The starting design was an antibody Fv modelled against a penicillin-binding protein from Bacillaceae, possibly a single domain of it.

Target sequence: MSRDHKCVCDQLERLQPGTQVDVFLNGNLLEDLIFTNFNLDTFCATFVEVGEETGGNIIVLDCRDIQALRIE

Starting design: VH: QVQLVQSGAEVKKPGSSVKVSCKASGGTFSDLAINWVRQAPGQGLEWMGGIIVRYGVTNYAQKFQGRVTITADKSTSTAYMELSSLRSEDTAVYYCARVLGESMQIGFGLDVWGQGTTVTVSS VL: QSVLTQPPSASGTPGQRVTISCSGSSSNIGDVGVNWYQQLPGTAPKLLIYDSNKRPSGVPDRFSGSKSGTSASLAISGLQSEDEADYYCAAWDWSLKAGVFGGGIKLTVL

In silico complex, binder last:
């Protein structure tokens, strides 16, 4: 029932690849992510971390677990 | 200051592949998001796909999914677009272009364009 | 068939203001910024307007853009003979997950 109101999933579906965002998850802020892909059927959102040392770690999140999305 | 210079014209037979290069100069290649846009004779512009160079992240128009591969070689500051299984309707001018400023949004405003590469597909 | 719809041609006389239209949908112009490109014969497109109403450096302020709902407009004031070109609107379409273009509009300066 509560999952039927997840506006973050709708926002990710509309988001242009390459958009920089911050993600709030479990009370933590994941800053400086680059949105790459979203699959509404699986709820999987894929991001790359901005960072020269890492070469771009891939982060996959379930959109239903994201508390807030900051679009820059 | 950023400039994009593309490889020369190509004549190809149906069923073959073409790989067009796009060499960047000026600026920092890793900061670029490169898009590929084509234009058939007498027709409008058609977006094919793009790459966020730093991370190697690609996006393709569904029409070209499975036939197009976009890559980047940071050591030579060169992006590539390869189109396979060519047909006569793939005859077009192929452009590479960068996304404006420091944006990495694929398909955002394209402010620097290559000169275009004519690809002709005929028997 | 172009995803964005533009009339095939428009015309004006030097000094006039002309407006070029572009019609889209909620998955493109209705939700994202519009870009406008000028293409002179035999040349690559040139970016005139991005994010609906912003001009890149070097584009004169007689070019302006706007959007309302699912439609966008490019206005050219003080029309000059060198403005004779093809003009394309463009946007990201989140439903198609692709960049989309209008069919182009040929502007003739009489």
């Amino acid at each position: 029932m509560s999952r039927d109101h997840k506006c973050v999933c709708d926002q990710l579906e509309r988001l242009q690849p390459g958009t920089q965002v911050d993600v709030f998850l479990n009370g933590n802020l994941l800053e400086d992510l680059i949105f790459t892909n979203f699959n509404l059927d699986t709820f999987c959102a894929t991001f790359v971390e901005v960072g020269e040392e890492t070469g771009g770690n891939i982060i996959v999140l379930d959109c239903r677990d994201i508390q807030a999305l900051r679009i820059e | 200051q950023v400039q994009l210079v593309q490889s020369g014209a190509e004549v190809k037979k149906p069923g073959s592949s073409v790989k067009v290069s796009c060499k960047a100069s000026g600026g920092t290649f890793s900061d670029l998001a490169i898009n590929w846009v084509r234009q058939a004779p007498g027709q409008g512009l058609e977006w094919m796909g793009g790459i966020i160079v730093r991370y190697g992240v690609t996006n393709y128009a569904q029409k070209f999914q499975g036939r197009v591969t976009i890559t980047a070689d940071k050591s030579t500051s060169t992006a590539y677009m390869e189109l396979s299984s060519l047909r006569s309707e793939d005859t077009a001018v192929y452009y590479c272009a960068r996304v404006l400023g420091e944006s990495m949004q694929i398909g955002f405003g394209l402010d620097v364009w290559g000169q275009g590469t004519t690809v002709t597909v005929s028997s | 068939q172009s995803v964005l719809t533009q009339p095939p041609s428009a015309s004006g006389t030097p000094g006039q203001r002309v407006t070029i239209s572009c019609s889209g949908s909620s998955s493109n112009i209705g939700d994202v910024g519009v870009n406008w490109y000028q293409q002179l014969p035999g040349t690559a497109p040139k970016l005139l307007i991005y994010d609906s109403n912003k001009r890149p450096s070097g584009v004169p302020d007689r070019f302006s853009g706007s959007k309302s709902g699912t439609s966008a407009s490019l206005a050219i004031s003080g029309l000059q003979s060198e403005d004779e070109a093809d003009y394309y609107c463009a946007a990201w379409d989140w439903s198609l997950k692709a960049g989309v273009f209008g069919g182009g509009i040929k502007l003739t300066v009489l």

Numbering runs sequentially along each chain. Binder residues are marked VH or VL, and all others belong to the target. In the light chain, VL W92 lay against Q16 and P17, VL W94 rested on E13 and R14, and VL D31 formed a salt bridge with R14. In CDR-H3, VH Q105 contacted Q16 and T19 and hydrogen-bonded to the latter, while the backbone of VH I106 bonded to Q16 and to the backbone of P17. CDR-H2 set VH N59 against P17, VH V57 against T36, and VH Y55 across V48, G55 and G56. Every structure and binding outcome here came from computation, not experiment. Each mutant was compared with the baseline, meaning the best design up to that point.

VL W92→F, in CDR-L3, reduced predicted binding. The tryptophan had covered target Q16 and P17, and with phenylalanine the complex could not be modelled with confidence. Proline stacks well against aromatic rings, but aromatic character alone was apparently not enough, which suggests that the broader indole mattered.

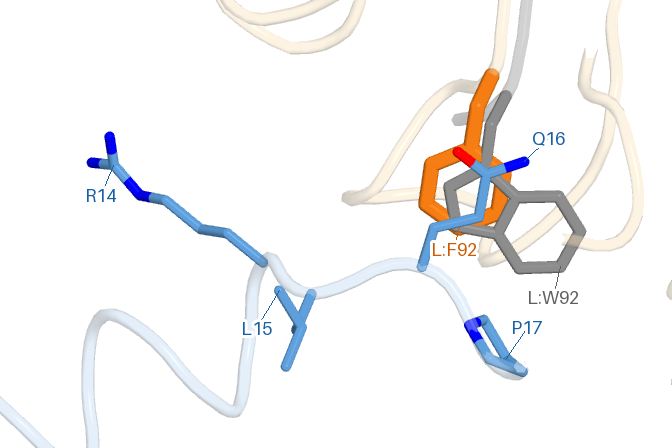
VL W92→F, with the old side chain in gray, the new one in orange, and target R14, L15, Q16 and P17 in blue. Throughout, dashed lines are the polar contacts of just the one model drawn; some don't hold up in repeat predictions, and the text doesn't count them.

With VL W94→Q, in the same loop, predicted binding was greatly reduced. The indole had rested on the target's helical E13 and R14, whose long side chains offer hydrocarbon surface as well as charge. Glutamine has no comparable flat face, although the mutant gave no reliable structure in which to check that explanation.

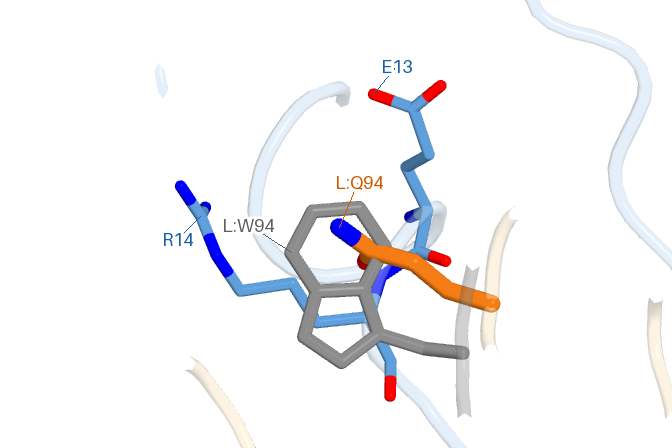
VL W94→Q beside target E13 and R14.

VH F108→S, in CDR-H3, improved predicted binding and entered the baseline. The phenylalanine had only grazed target Q16, whereas serine formed a hydrogen bond with it. A small hydroxyl group probably suited the glutamine better than a bulky ring that made little contact and offered it no polar partner.

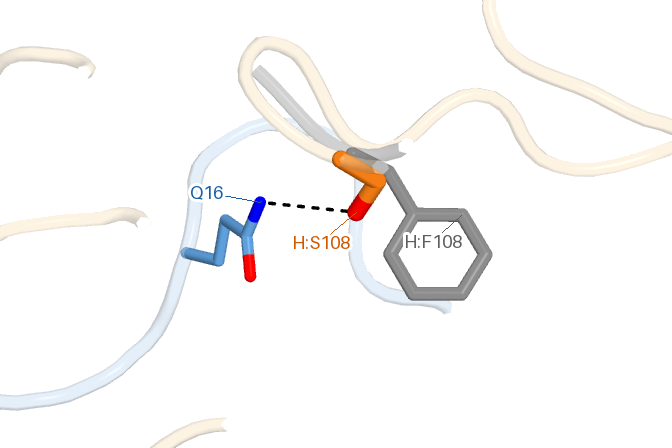
VH F108→S with target Q16.

Predicted binding was sharply reduced by VH I106→K. The isoleucine had used its main chain to bond with target Q16 and the backbone of P17, and the lysine mutant had no dependable placement on the target. Lysine carries the same backbone groups, so the branched, nonpolar side chain may have helped hold them in position.

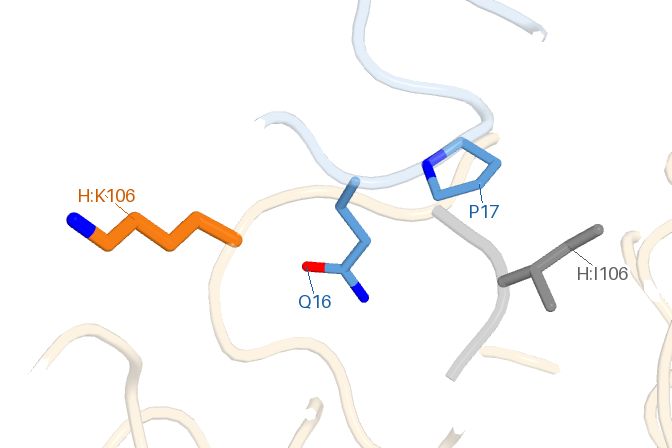
VH I106→K with target Q16 and P17, the mutant superimposed on the earlier design's pose.

The neighbouring edit VH Q105→G reduced predicted binding. Glutamine had leaned on target Q16 and hydrogen-bonded to T19, while glycine made only glancing contact with Q16, P17 and G18. The loop remained nearby, but without a side chain it evidently could not reach the threonine.

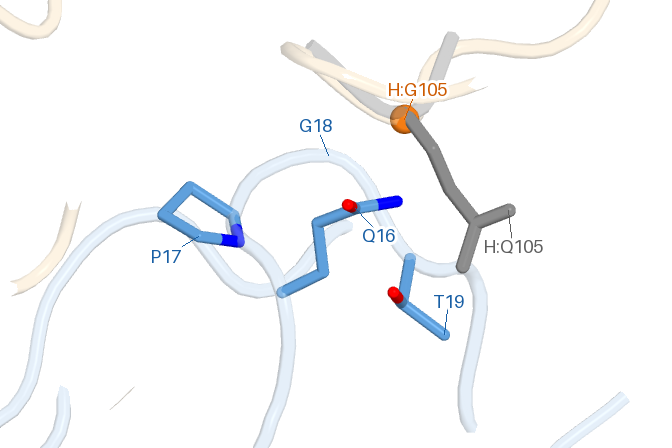
VH Q105→G alongside target Q16, P17, G18 and T19.

In CDR-L1, VL V32→Q improved predicted binding and was carried forward with VH S108. Valine had made no consistent contact with the target. The longer glutamine, whose amide can both donate and accept hydrogen bonds, bonded to Q16 and to the backbone of R14.

The surrounding contacts also rearranged. VH Q105 settled against T19, VH I106 settled against P17, and the backbone bond to Q16 passed from VH I106 to VH G107. VH S108 lost its bond to Q16, and VL K97 lost one to the backbone of E13. The benefit may therefore have come from both the new amide and a closer seating of CDR-H3.

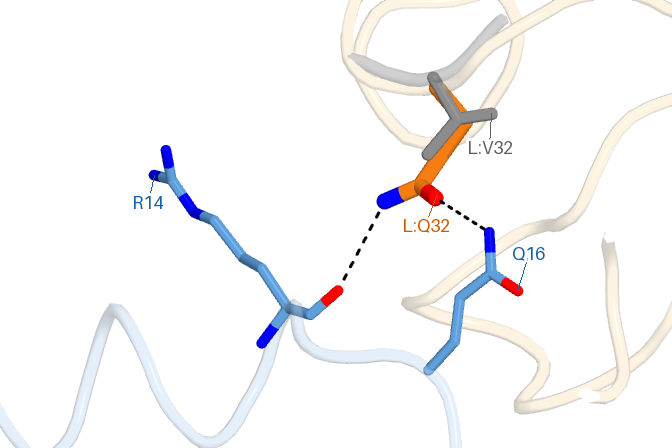
VL V32→Q with target R14 and Q16.

When VH Q105→G was repeated on this baseline, predicted binding was again reduced. Here the glutamine had both lain against target T19 and hydrogen-bonded to it, and glycine merely brushed the stretch from Q16 to T19. The same result in both backgrounds supported a role for the side chain's reach to T19.

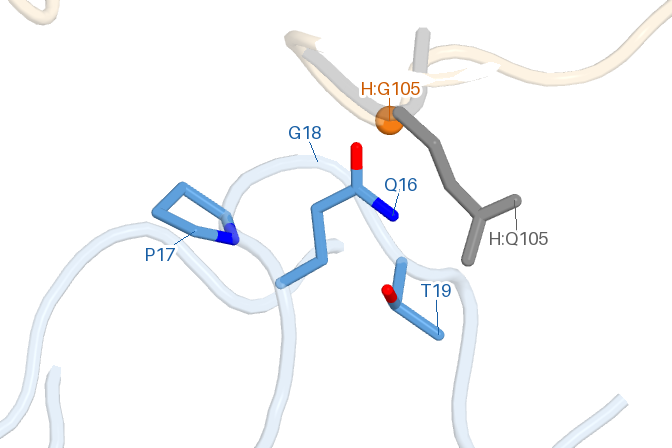
VH Q105→G near target Q16, P17, G18 and T19.

VH I106→R left predicted binding greatly reduced. Isoleucine's packing and backbone bond with target P17 disappeared, and the binder shifted to a pose in which arginine only skimmed E72. VH I52 gained contact with G18, but VH Q105 lost its hold on T19 and VH G107 its bond to Q16. Together with the lysine mutant, this suggested that a long, positively charged side chain could not be accommodated beside the proline.

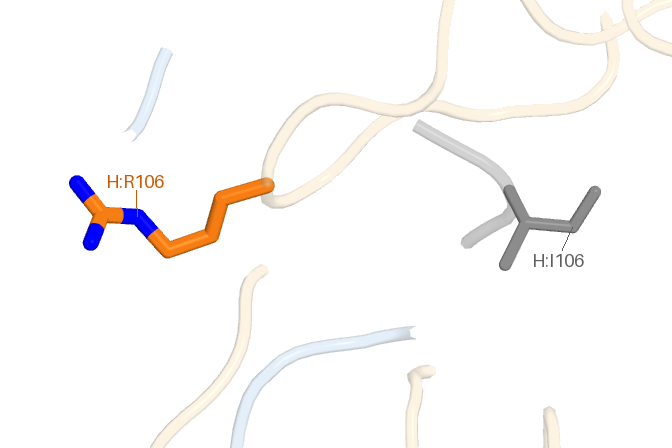
VH I106→R, with the old binder superimposed on the new pose and no target residue near enough to be drawn.

For VH G107→S, predicted binding was reduced. Both glycine and serine made a backbone hydrogen bond to target Q16, so the contacts did not explain the difference. Glycine permits backbone angles that other residues find costly, and the loop may have relied on that freedom.

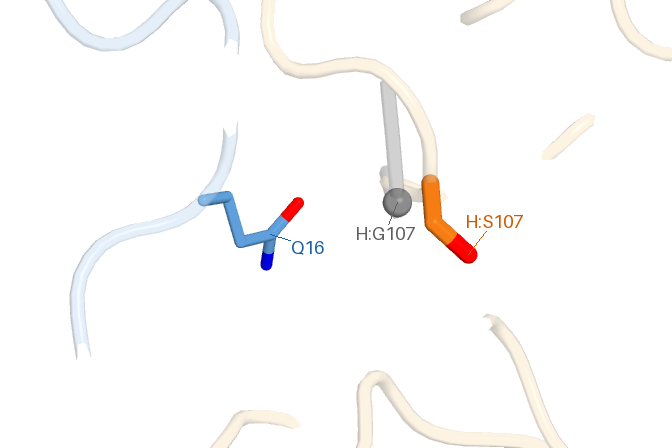
VH G107→S next to target Q16.

VL W92→N reduced predicted binding by a wide margin. In place of tryptophan's contact with target Q16 and P17, there was no trustworthy arrangement of the complex. Asparagine is small and polar, and it presumably supplied even less of the surface needed over the proline than phenylalanine had.

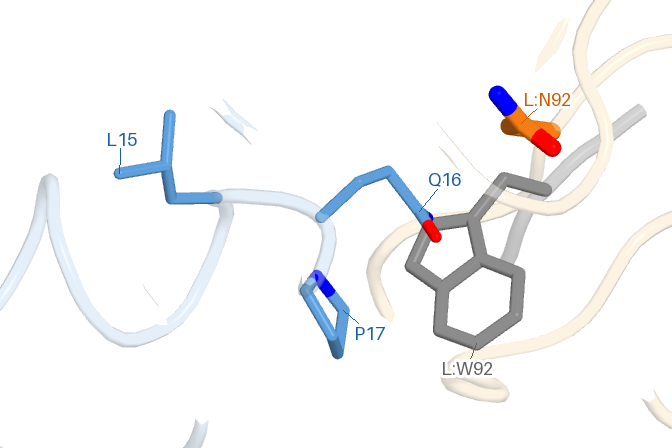
VL W92→N with target L15, Q16 and P17.

Shortening an amide side chain through VH Q105→N reduced predicted binding. Asparagine kept a hydrogen bond to target T19 but no longer nestled against it, instead contacting and bonding to Q16. Meanwhile, VH G107 lost its backbone bond to Q16. Glutamine's extra methylene probably let it engage T19 without disturbing the network around Q16, and the new hydrogen bond did not appear to compensate.

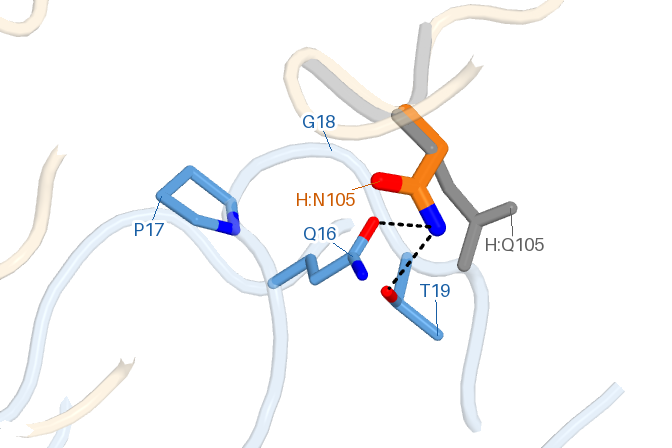
VH Q105→N beside target Q16, P17, G18 and T19.

Predicted binding was reduced in the VL W94→A mutant. Alanine still touched target R14 but gave up the indole's contact with E13. Nearby, VL D31 gained packing against R14 and VL K97 formed a salt bridge with E13. These contacts may explain why the penalty was milder than with glutamine, though the two mutants came from different baselines. Neither residue matched tryptophan against the helix.

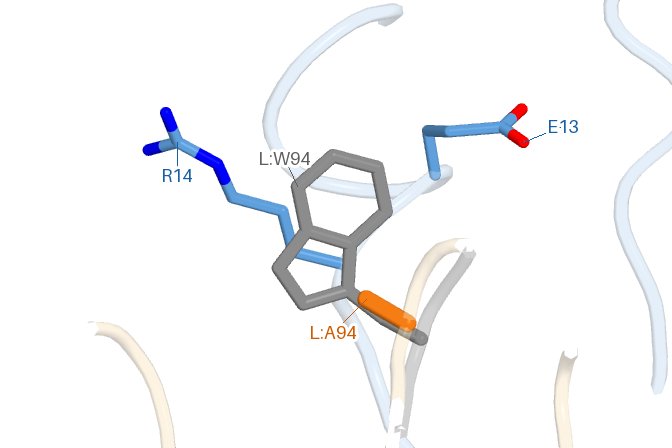
VL W94→A with target E13 and R14.

In CDR-H2, VH Y55→V improved predicted binding and joined VH S108 and VL Q32 in the baseline. Tyrosine had contacted target V48 and G55, and valine kept only V48. However, VH I52 now lay against P17 and G18, and VH R54 against V50. A compact hydrophobic side chain seems to have preserved the nonpolar contact on the target's strand while letting the rest of the loop approach more closely.

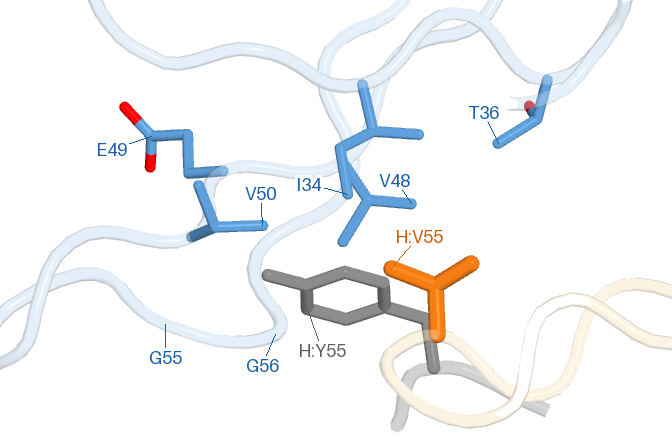
VH Y55→V among target I34, T36, V48, E49, V50, G55 and G56.

The conservative edit VH V57→L reduced predicted binding. Either residue rested on target T36, so the contacts offered no clear cause. The shorter, beta-branched valine may simply have fitted better against the strand.

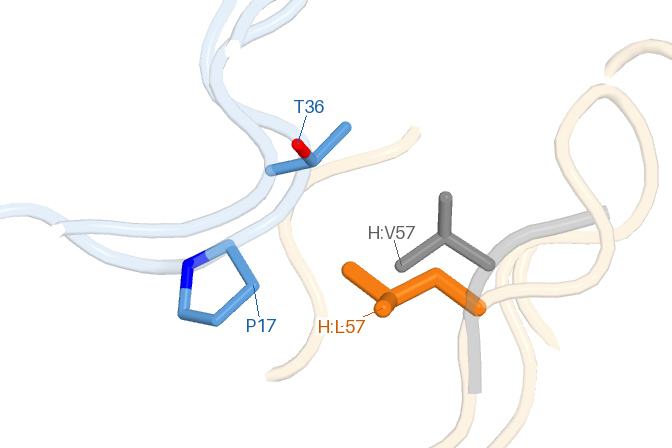
VH V57→L with target P17 and T36.

After VH R54→K, predicted binding was essentially unchanged, and the baseline kept arginine. Arginine had lain against target V50 and hydrogen-bonded to its backbone. Lysine retained the packing without the bond, which implied that the bond contributed little and that the hydrocarbon portion of either side chain could serve.

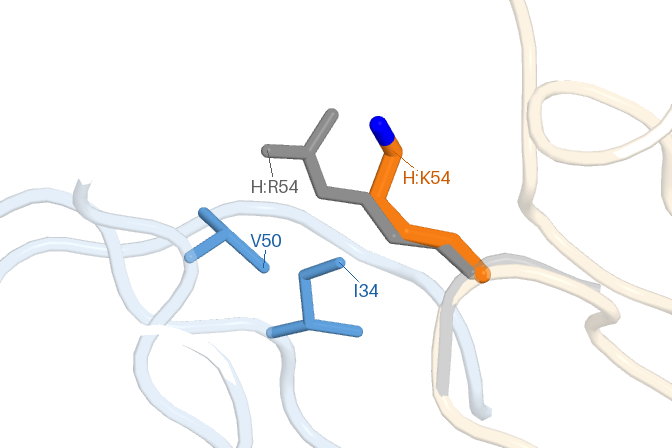
VH R54→K near target I34 and V50.

VL W92→L strongly reduced predicted binding. Tryptophan had still been covering target Q16 and P17, whereas the leucine mutant could not be placed with any certainty. Hydrophobicity alone thus appeared insufficient. Phenylalanine had cost less than either asparagine or leucine, albeit on an earlier baseline, consistent with a preference for a large, flat aromatic surface.

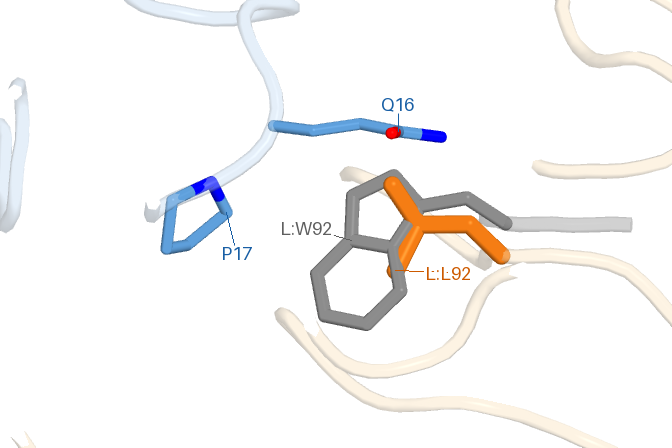
VL W92→L beside target Q16 and P17.

VH R54→F left predicted binding about the same and was not carried forward. Phenylalanine lost arginine's hydrogen bond to the backbone of target V50, but it stayed against that residue and also reached I34. Since arginine, lysine and phenylalanine fared alike, positive charge seemed unnecessary beside this nonpolar patch.

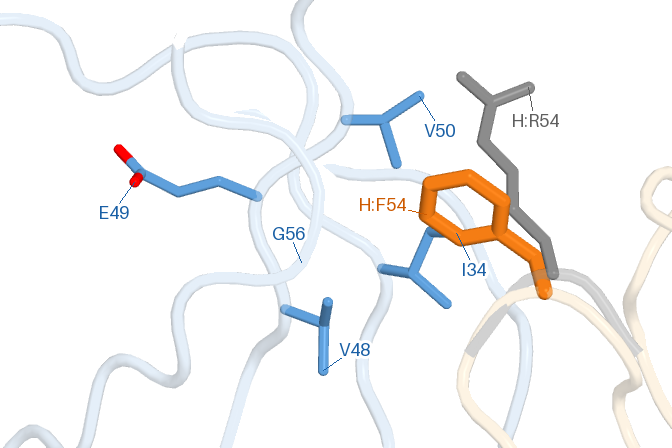
VH R54→F with target I34, V48, E49, V50 and G56.

The best design of the series combined VH F108→S, VL V32→Q and VH Y55→V. Its predicted binding was greatly improved over the start, and its interface was modelled with moderate confidence.

Final design: VH: QVQLVQSGAEVKKPGSSVKVSCKASGGTFSDLAINWVRQAPGQGLEWMGGIIVRVGVTNYAQKFQGRVTITADKSTSTAYMELSSLRSEDTAVYYCARVLGESMQIGSGLDVWGQGTTVTVSS VL: QSVLTQPPSASGTPGQRVTISCSGSSSNIGDQGVNWYQQLPGTAPKLLIYDSNKRPSGVPDRFSGSKSGTSASLAISGLQSEDEADYYCAAWDWSLKAGVFGGGIKLTVL

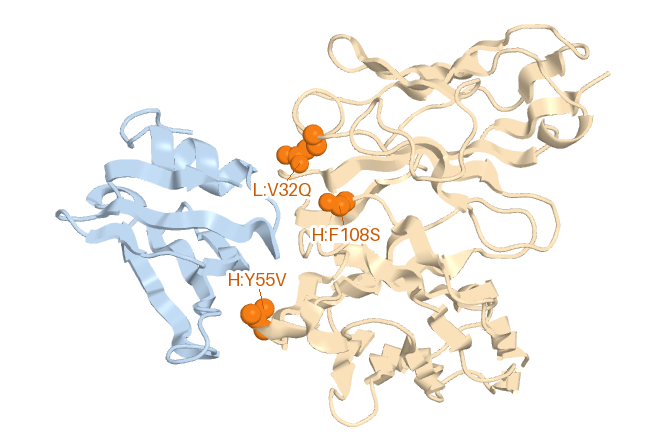
The whole final complex, with the target in pale blue, the binder in pale orange, and the side chains that differ from the start as orange spheres.

Overall, the predictions favored a binder centred on the target stretch from E13 to T19, especially Q16 and P17. In the light chain, that meant tryptophan at VL 92 over Q16 and P17, tryptophan at VL 94 against E13 and R14, and glutamine at VL 32 to bond with Q16 and the R14 backbone. In CDR-H3, they favored the long amide of VH Q105 for T19, the nonpolar VH I106 against P17, and glycine at VH 107. Serine was preferred to phenylalanine at VH 108, although its bond to Q16 did not persist.

Around target T36, V48 and V50, the predictions favored compact valines at VH 55 and VH 57, while VH 54 accepted basic or aromatic side chains that reached V50. Other final contacts were never tested by an edit: VL D31 with R14, VL K97 with the F38 backbone, VH I52 with P17 and G18, VH N59 with P17, and VH M104 with G18 and I34. The changes most worth avoiding, by these predictions, were replacing either CDR-L3 tryptophan and putting a long, positive side chain at VH 106, followed by shortening VH Q105 or enlarging VH G107 or VH V57.